Client: A lone tyrosine stands out on the helical site of my target, an HPt domain-containing protein.

The target sequence is: MIDLTHFWNAADHDPVLAQQLAEMYIDTVQQTAAQVDDALNNDDRHMICELVHRLKGSTAILGFSQQQSTLDELYQYSKSATMIELTSMPHDIQTLLSPILDRLRREFTE

My starting nanobody is: QVQLVESGGGLVQVGGSLRLSCVVSGSILSLSIMGWYRQAPGKRREMVADILTDGTTDYAGSVKGRFTISRDNAKKTSYLQMNNVKPEDTGVYYCRLLSTGVYWGQGTQVTVSS

This is the structural model for those sequences.
């Protein structure tokens, strides 16, 4: 079960801001996975690294520290793995973060 | 050092069942993804199923309803239960771990015969 204590702190306990941050994060995760897929198609390692690094930062700021730790491992992986090995990365992002997305959707969008 | 040891591959008849196991030796993060990939001759390795520490799963569309992934966190083991197998399921199956890095097993052959 995803703990939202730090997420509420990031939202300053403001329900309107919490809903906005939740919607932004859900969109960010989905867009990032798609953008990593595009970067893979273009052999653009630099873009993959930057996208994963930004996603790690966003995840950390919202207080999801376990996912942040595994995203850091994905980030390190993106810097050195072959482009073929990185083809799993969009799926890895979605699988790792789907519990957060599901929890935020239940709490703030339905 | 992290190592992944697969077992359970082999020959299975169309419509039959087979269970693959993958044991992880070494340290893993408390939040990790265990998974199974497969590669048929002349094709790219594709995801089959994966499972997060909390039991969250995802499946390739071609195996949904037929394959089930599970994990035992205490034993650091993942399982792939393959039911109602089809000729298209033939290939080398690799277990995979995303934890302190990305690790792969050696691969185990699954051959579906009519």
């Amino acid at each position: 079960m995803i703990d939202l204590t730090h997420f509420w702190n990031a939202a300053d306990h403001d329900p309107v801001l919490a809903q906005q941050l939740a919607e932004m994060y859900i969109d960010t995760v989905q867009q990032t996975a798609a953008q990593v897929d595009d970067a893979l198609n273009n052999d653009d390692r630099h873009m993959i690294c930057e996208l994963v690094h930004r996603l790690k930062g966003s995840t950390a700021i919202l207080g999801f520290s376990q996912q942040q730790s595994t995203l850091d491992e994905l980030y390190q992986y993106s810097k050195s793995a072959t482009m073929i090995e990185l083809t799993s990365m969009p799926h890895d992002i979605q699988t790792l973060l789907s519990p957060i997305l599901d929890r935020l959707r239940r709490e703030f969008t339905e | 050092q992290v190592q992944l040891v697969e077992s359970g591959g082999g020959l299975v008849q169309v419509g039959g069942s087979l269970r693959l196991s993958c044991v992880v030796s070494g340290s893993i993060l408390s939040l990790s993804i265990m998974g199974w990939y497969r590669q048929a001759p002349g094709k790219r390795r594709e995801m089959v199923a994966d499972i997060l520490t909390d039991g969250t799963t995802d499946y390739a569309g071609s195996v949904k309803g037929r394959f089930t992934i599970s994990r035992d966190n205490a034993k650091k083991t993942s399982y792939l239960q393959m039911n109602n197998v089809k000729p298209e399921d033939t290939g080398v199956y690799y277990c995979r771990l995303l934890s302190t890095g990305v690790y792969w097993g050696q691969g185990t052959q699954v051959t579906v015969s009519s």

Consultant: All structures here are computed, and every verdict on binding comes from a prediction rather than a measurement. Numbering runs sequentially along each chain, not by an antibody scheme.

Client: The starting design is our baseline. Characterise S30H, I33Y and V102L together. Binder Ser30 hydrogen-bonds to target Gln66, Ile33 lies against target Thr95 and Leu96, and Val102 meets target Tyr77.

Consultant: Strongly unfavourable for predicted binding. No reliable docking emerges. Larger side chains may crowd the interface, but none can be blamed individually.

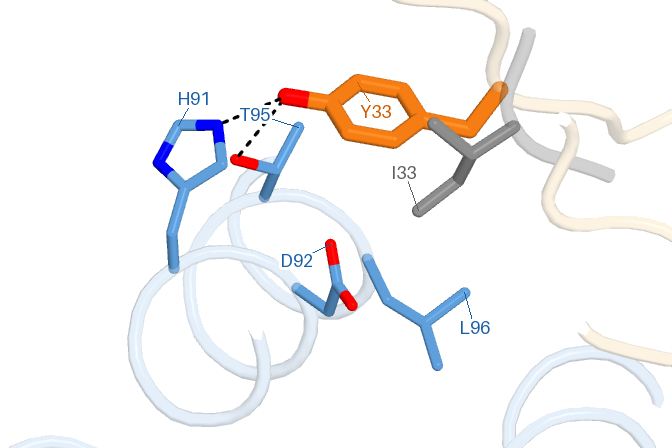
I33Y near target His91, Asp92, Thr95 and Leu96, with the old side chain gray, the new one orange and target residues blue. Dashes in these pictures mark polar contacts in a single prediction; only those that persist from model to model count as bonds in the text.

Client: Evaluate R96N. In CDR3, Arg96 hydrogen-bonds to target Ser88 and forms a salt bridge with target Asp92.

Consultant: Predicted affinity increases, making this the baseline. Asn96 keeps the hydrogen bond without the salt bridge. Elsewhere, bonds form to target Asn41 and Tyr77, while those to target His91 disappear. A compact amide may let the binder settle more comfortably.

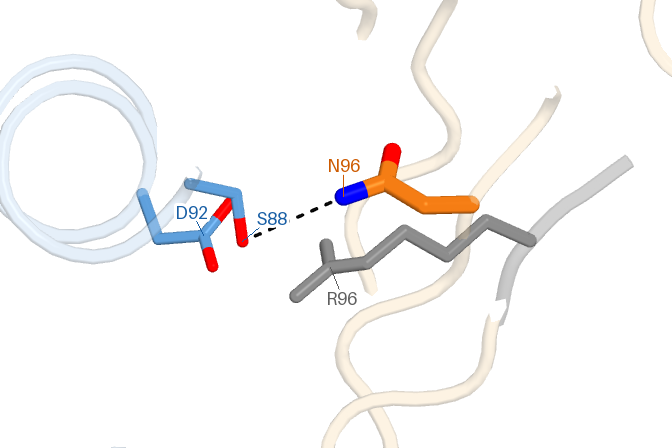
R96N beside target Ser88 and Asp92.

Client: Do L29G, D50S and V102I leave binding unchanged? Leu29 grazes target Thr70 and Glu73. Asp50 bonds to target Thr95 near Asp92, and Val102 holds target Tyr77 through packing and a backbone hydrogen bond.

Consultant: No, predicted binding rises sharply, and all three join the baseline. Gly29 has no stable contact, Ser50 bonds to target His91, and Ile102 adds target Leu74, Leu86 and Met89. Relieving repulsion between aspartates and filling a hydrophobic patch could both contribute.

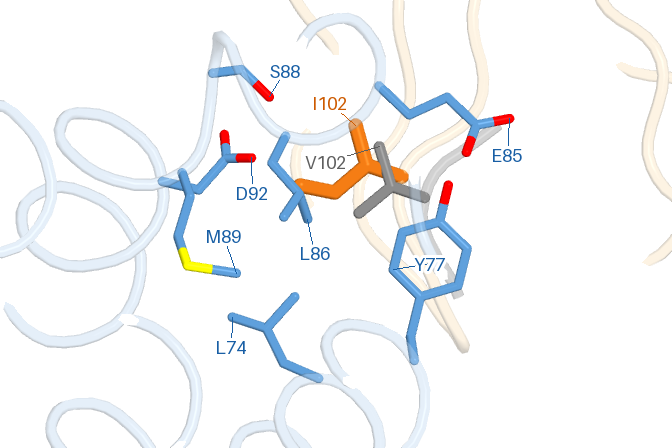
V102I among target Leu74, Tyr77, Leu86 and Met89.

Client: Rate L31W, D58S and N96S: helps, hurts or neutral? Leu31 nestles against target Gln66, Gln67 and Leu96, Asp58 touches target His91, and Asn96 bonds to target Ser88.

Consultant: The set hurts badly in the prediction. Trp31 meets target Thr70 and Leu96 but leaves the glutamines, Ser58 only brushes the histidine, and Ser96 loses its bond. The indole may be too bulky and the serines too short.

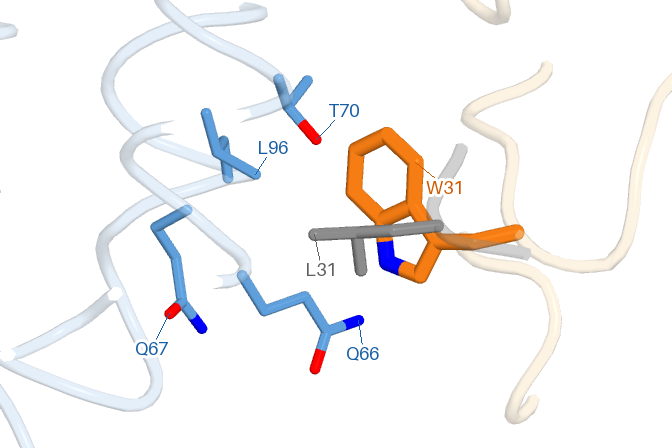
L31W with target Gln66, Gln67, Thr70 and Leu96.

Client: Is binding worse or better with S30Y, L52I and L98I? Ser30 skims target Gln66, Leu52 rests on target Pro99, and Leu98 contacts target Leu74 and Asp92.

Consultant: Much worse, the prediction says. Tyr30 presses against the glutamine, Ile52 adds target Thr95 and Leu96, and Ile98 keeps the same partners. These contacts don't explain the drop.

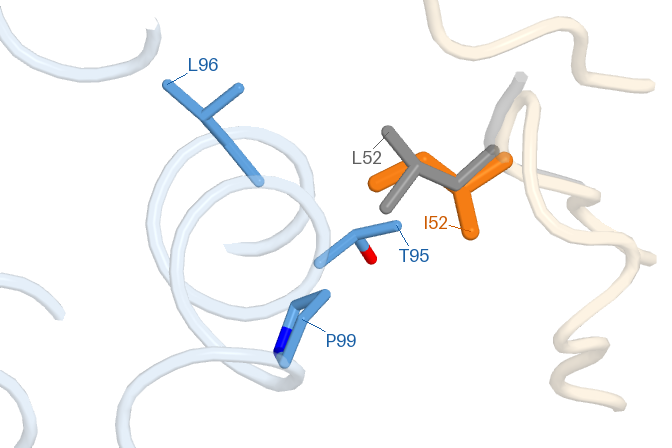
L52I near target Thr95, Leu96 and Pro99.

Client: Characterise L52M alone, replacing that CDR2 leucine against target Pro99.

Consultant: Unfavourable: modelled binding suffers. Met52 keeps the proline and adds target Thr95, while binder Leu31 loses target Gln67. Holding a flexible methionine still may cost more than its extra contact repays.

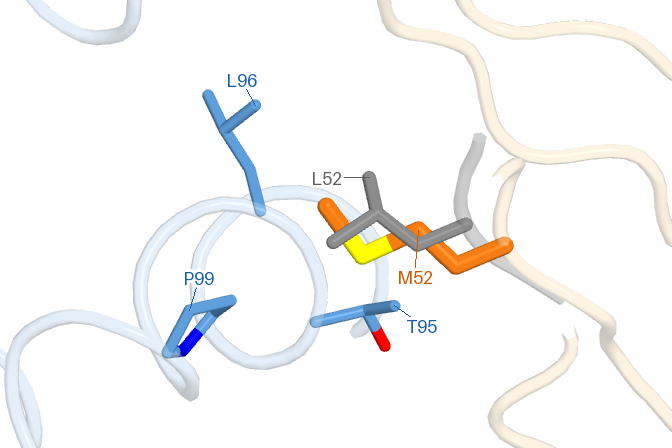
L52M beside target Thr95, Leu96 and Pro99.

Client: Evaluate I33N. In CDR1, Ile33 sits against target Asp92, Thr95 and Leu96.

Consultant: Expected affinity falls steeply, and the binder cannot be placed with confidence. Asparagine is close in size but polar, which suggests this spot needs a nonpolar surface.

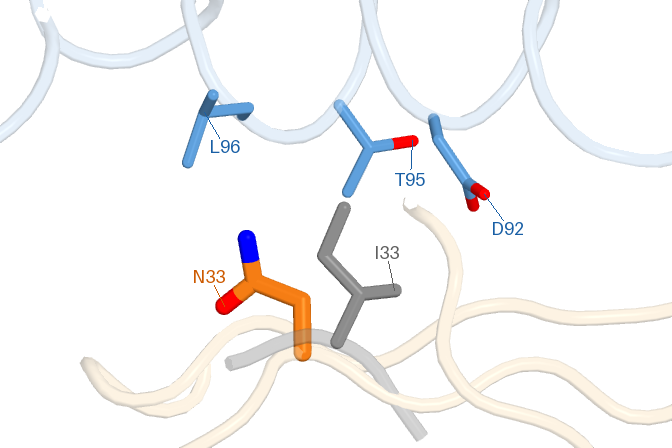
I33N laid onto the earlier design's pose, near target Asp92, Thr95 and Leu96.

Client: Do L31F, S50D and N96R leave binding unchanged? Leu31 touches target Gln66, Gln67 and Leu96, while Ser50 and Asn96 bond to target His91 and Ser88 respectively.

Consultant: No, computed binding drops a long way. Phe31 loses both glutamines. Arg96 regains the salt bridge to target Asp92, but Asp50, though still bonded to the histidine, puts negative charge beside that same aspartate. Repulsion and poorer packing plausibly outweigh the bridge.

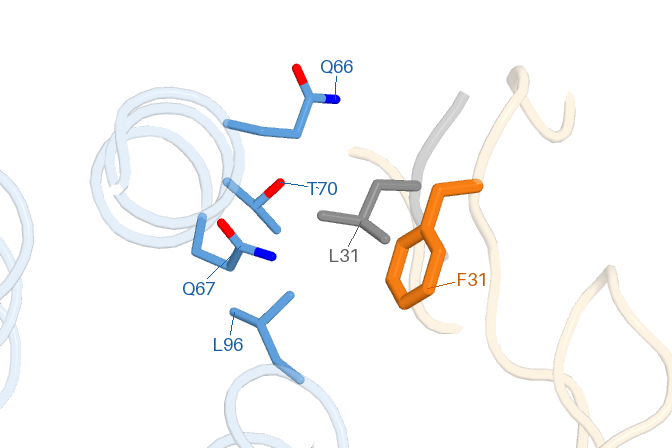
L31F among target Gln66, Gln67, Thr70 and Leu96.

Client: Rate L31I, L52I and L98F. Leu31 has those same partners, Leu52 meets target Pro99, and Leu98 meets target Leu74 and Asp92.

Consultant: They hurt predicted binding. Phe98 adds target Thr70, but Ile31 merely grazes target Leu96, and Ile52 trades the proline for target Thr95. Isoleucine branches nearer the backbone than leucine, which may suit these positions poorly.

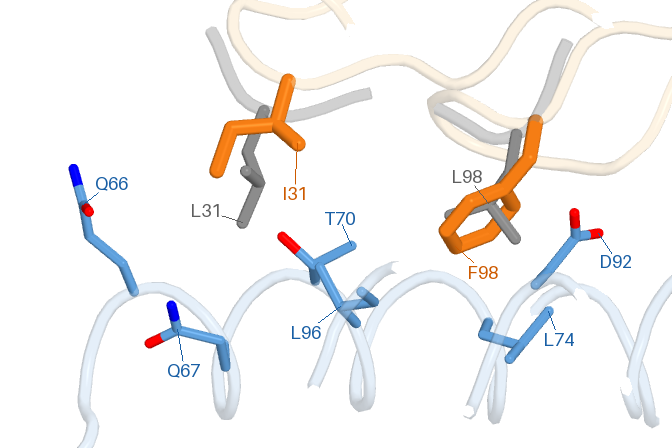
L98F and L31I with target Gln66, Gln67, Thr70, Leu74, Asp92 and Leu96.

Client: Worse or better with L31H, S99N and G101S? Leu31 spans the target's glutamine pair and Leu96, Ser99 brushes target Thr70 and Glu73, and Gly101 skims target Tyr77.

Consultant: Most likely far worse, as modelled. His31 bonds to target Gln66 but loses its other partners, Asn99 stays peripheral, and Ser101 leans on the tyrosine. A polar ring may be a poor substitute for leucine's packing, though this round doesn't isolate it.

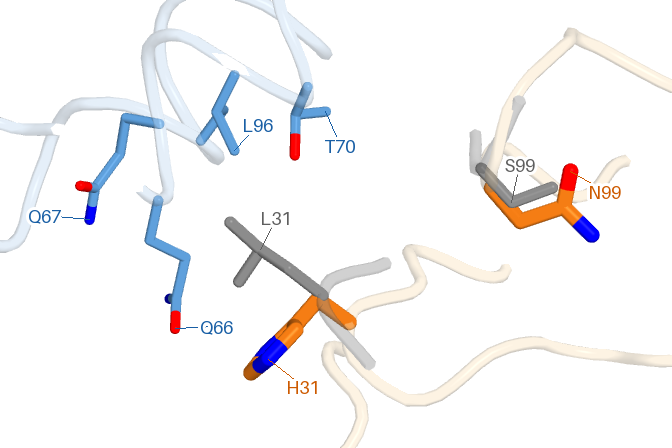
L31H and S99N, shown with target Gln66, Gln67, Thr70 and Leu96.

Client: Characterise D58T. Binder Asp58 lies against target His91.

Consultant: Neutral: predicted binding is essentially unaltered, so the baseline keeps Asp58. Thr58 makes the same contact, suggesting that the charge here is dispensable.

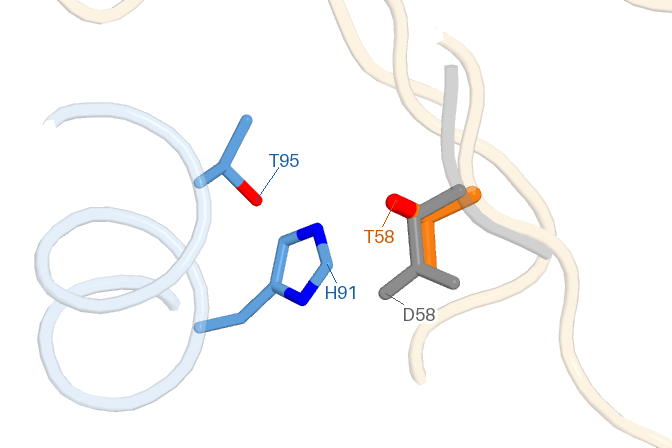
D58T beside target His91 and Thr95.

Client: Evaluate S50N, D54N and L98S. Ser50 bonds to target His91, Asp54 grazes target Pro99, and Leu98 rests against target Leu74 and Asp92.

Consultant: Predicted affinity increases, and the baseline takes all three. Asn50 hydrogen-bonds to target Thr95 and the backbone of target His91, while Asn54 remains marginal. Binder Ser98 bonds to target Ser88 and Asp92. Neutral hydrogen-bond donors seem to suit this polar stretch, though the credit can't be divided.

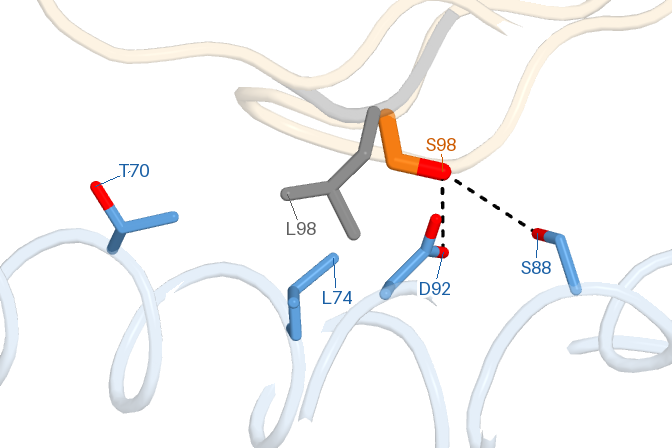
L98S among target Thr70, Leu74, Ser88 and Asp92.

Client: Does L52E leave binding unchanged? In this baseline, Leu52 covers target Thr95, Leu96 and Pro99.

Consultant: No, expected binding plunges, with no dependable placement of the binder. Burying a carboxylate on that largely nonpolar patch would probably strip away its water without compensation.

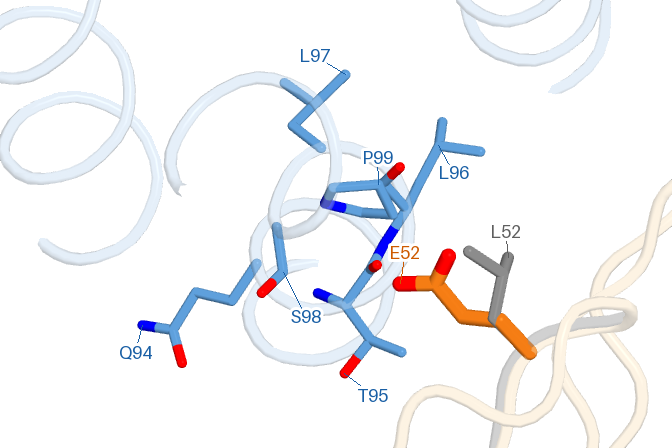
L52E laid onto the earlier design's pose, near target Thr95, Leu96 and Pro99.

Client: Rate S30M, L31R and S98P. Ser30 brushes target Gln66, Leu31 contacts target Gln66, Gln67 and Leu96, and binder Ser98 bonds to target Ser88 and Asp92.

Consultant: They hurt predicted binding severely, leaving no trustworthy complex to inspect. Proline removes a hydroxyl and constrains the backbone, while arginine brings charge into a packing site. Either could be responsible.

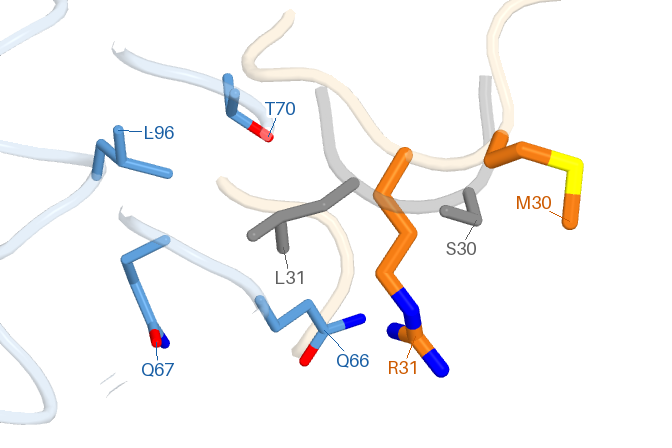
L31R and S30M laid onto the earlier design's pose, with target Gln66, Gln67, Thr70 and Leu96.

Client: Does binding get worse or better with G29S, L31F and I102V? Gly29 has no lasting contact, Leu31 sits as before, and Ile102 contacts target Leu74, Tyr77 and Leu86.

Consultant: Much worse, by prediction. Ser29 skims target Glu73, Phe31 exchanges target Gln67 for Thr70, and Val102 keeps the tyrosine but loses both leucines. Valine probably underfills that patch, and the phenyl ring may fit awkwardly.

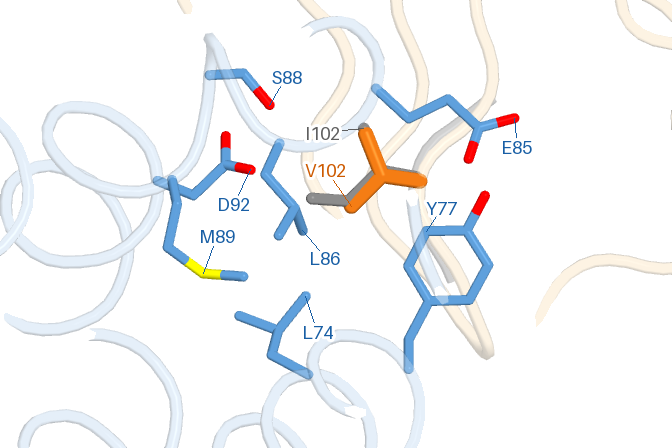
I102V near target Leu74, Tyr77, Leu86 and Met89.

Client: Characterise L31A alone, trimming the side chain that meets target Gln66, Gln67 and Leu96.

Consultant: Unfavourable: computed binding suffers. Ala31 loses those partners and only just reaches target Thr70. As an isolated mutation, this is the cleanest sign that the leucine's packing matters.

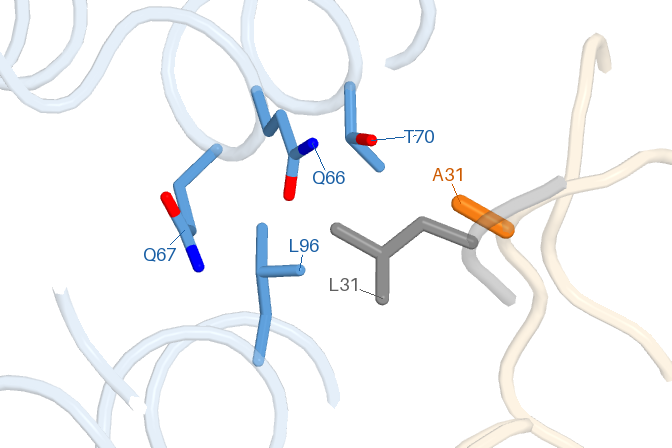
L31A beside target Gln66, Gln67, Thr70 and Leu96.

Client: Evaluate L52V, S98T and S99V. Leu52 covers target Thr95, Leu96 and Pro99, binder Ser98 bonds to target Ser88 and Asp92, and Ser99 grazes target Thr70, Glu73 and Leu74.

Consultant: Modelled affinity decreases greatly. Val52 scarcely reaches target Thr95, Thr98 loses the bond to target Ser88, and Val99 stays peripheral. Binder Leu31 also loses much of its packing. All three replacements branch near the backbone, which may disturb how the loops sit.

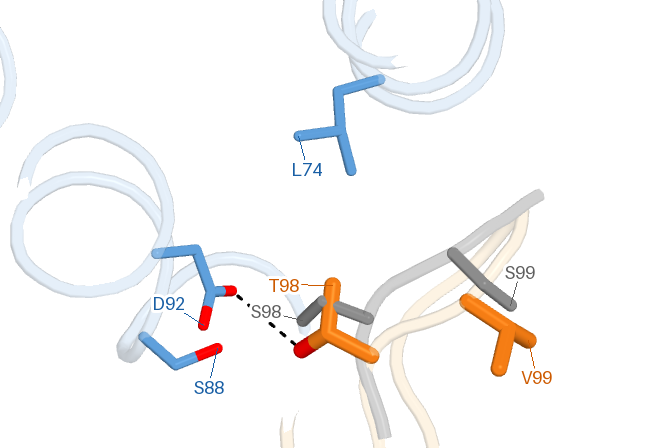
S98T and S99V with target Leu74, Ser88 and Asp92.

Client: Do L31F, N50D and S99A leave binding unchanged? Leu31 meets the target's glutamines and Leu96, Asn50 bonds to target His91 and Thr95, and Ser99 has those same glancing contacts.

Consultant: No, predicted binding goes down sharply. Phe31 loses target Gln67, Asp50 loses the histidine backbone bond and sits near target Asp92, and Ala99 touches little. Aspartate lacks asparagine's donor group and adds like charge, probably accounting for part of the loss.

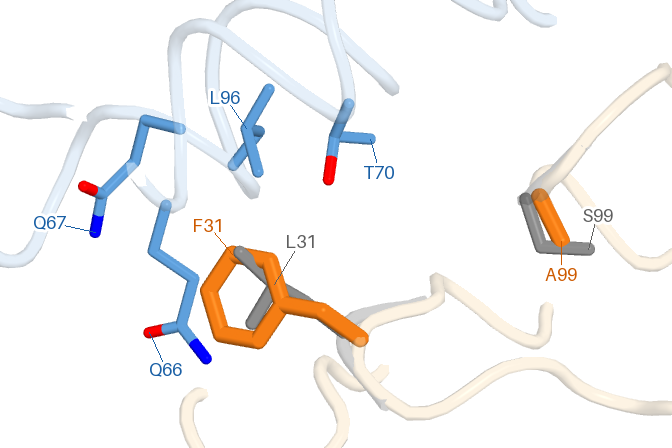
L31F and S99A, shown with target Gln66, Gln67, Thr70 and Leu96.

Client: Rate N50D, T100K and I102V. Asn50 bonds to target His91 and Thr95, Thr100 brushes target Glu73 and Tyr77, and Ile102 contacts target Leu74, Tyr77 and Leu86.

Consultant: The combination hurts predicted binding. Lys100 lies against the glutamate, Asp50 again approaches target Asp92, and Val102 gains target Glu85 but loses both leucines. Repulsion and lost hydrophobic packing likely outweigh anything the lysine offers.

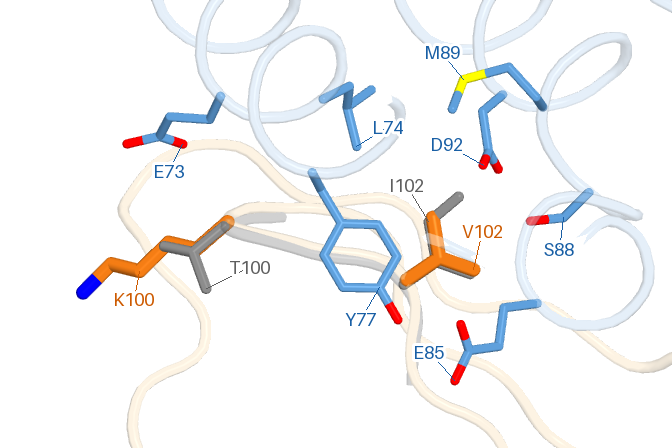
I102V and T100K near target Glu73, Leu74, Tyr77 and Glu85.

Client: Which design comes out best overall?

Consultant: The baseline carrying L29G, D50N, D54N, R96N, L98S and V102I relative to the start. It is predicted to bind far better than the starting nanobody, with a confidently modelled interface.

Its sequence is: QVQLVESGGGLVQVGGSLRLSCVVSGSIGSLSIMGWYRQAPGKRREMVANILTNGTTDYAGSVKGRFTISRDNAKKTSYLQMNNVKPEDTGVYYCNLSSTGIYWGQGTQVTVSS

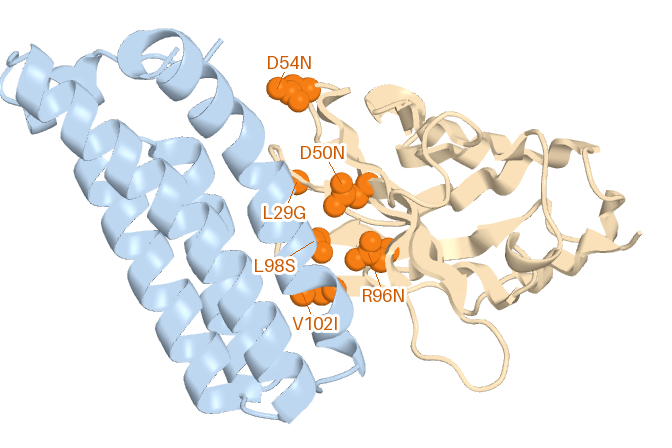
The whole final complex, with the target pale blue, the binder pale orange and side chains that differ from the start as orange spheres.

Client: What does this target want from a binder?

Consultant: The predictions favour closely fitted aliphatic side chains around a neutral, polar centre. Binder Leu31 fits target Gln66, Gln67 and Leu96; binder Leu52 covers target Thr95, Leu96 and Pro99; binder Ile33 rests on target Asp92; and binder Ile102 fills the patch at target Leu74, Tyr77 and Leu86.

In the centre, they favour compact hydrogen-bonding groups: binder Asn50 for target His91 and Thr95, binder Asn96 for target Ser88, and binder Ser98 for target Ser88 and Asp92. Framework Tyr37, Arg44, Met47 and Trp104 add contacts, though no round tests them.

They disfavour shrinking binder Leu31, making Ile33 polar, or giving position 52 negative charge or extra flexibility. Arginine at binder position 96 also fares worse despite its salt bridge. With less certainty, because the mutations come in groups, they argue against aromatic rings at 31, aspartate at 50 and valine at 102.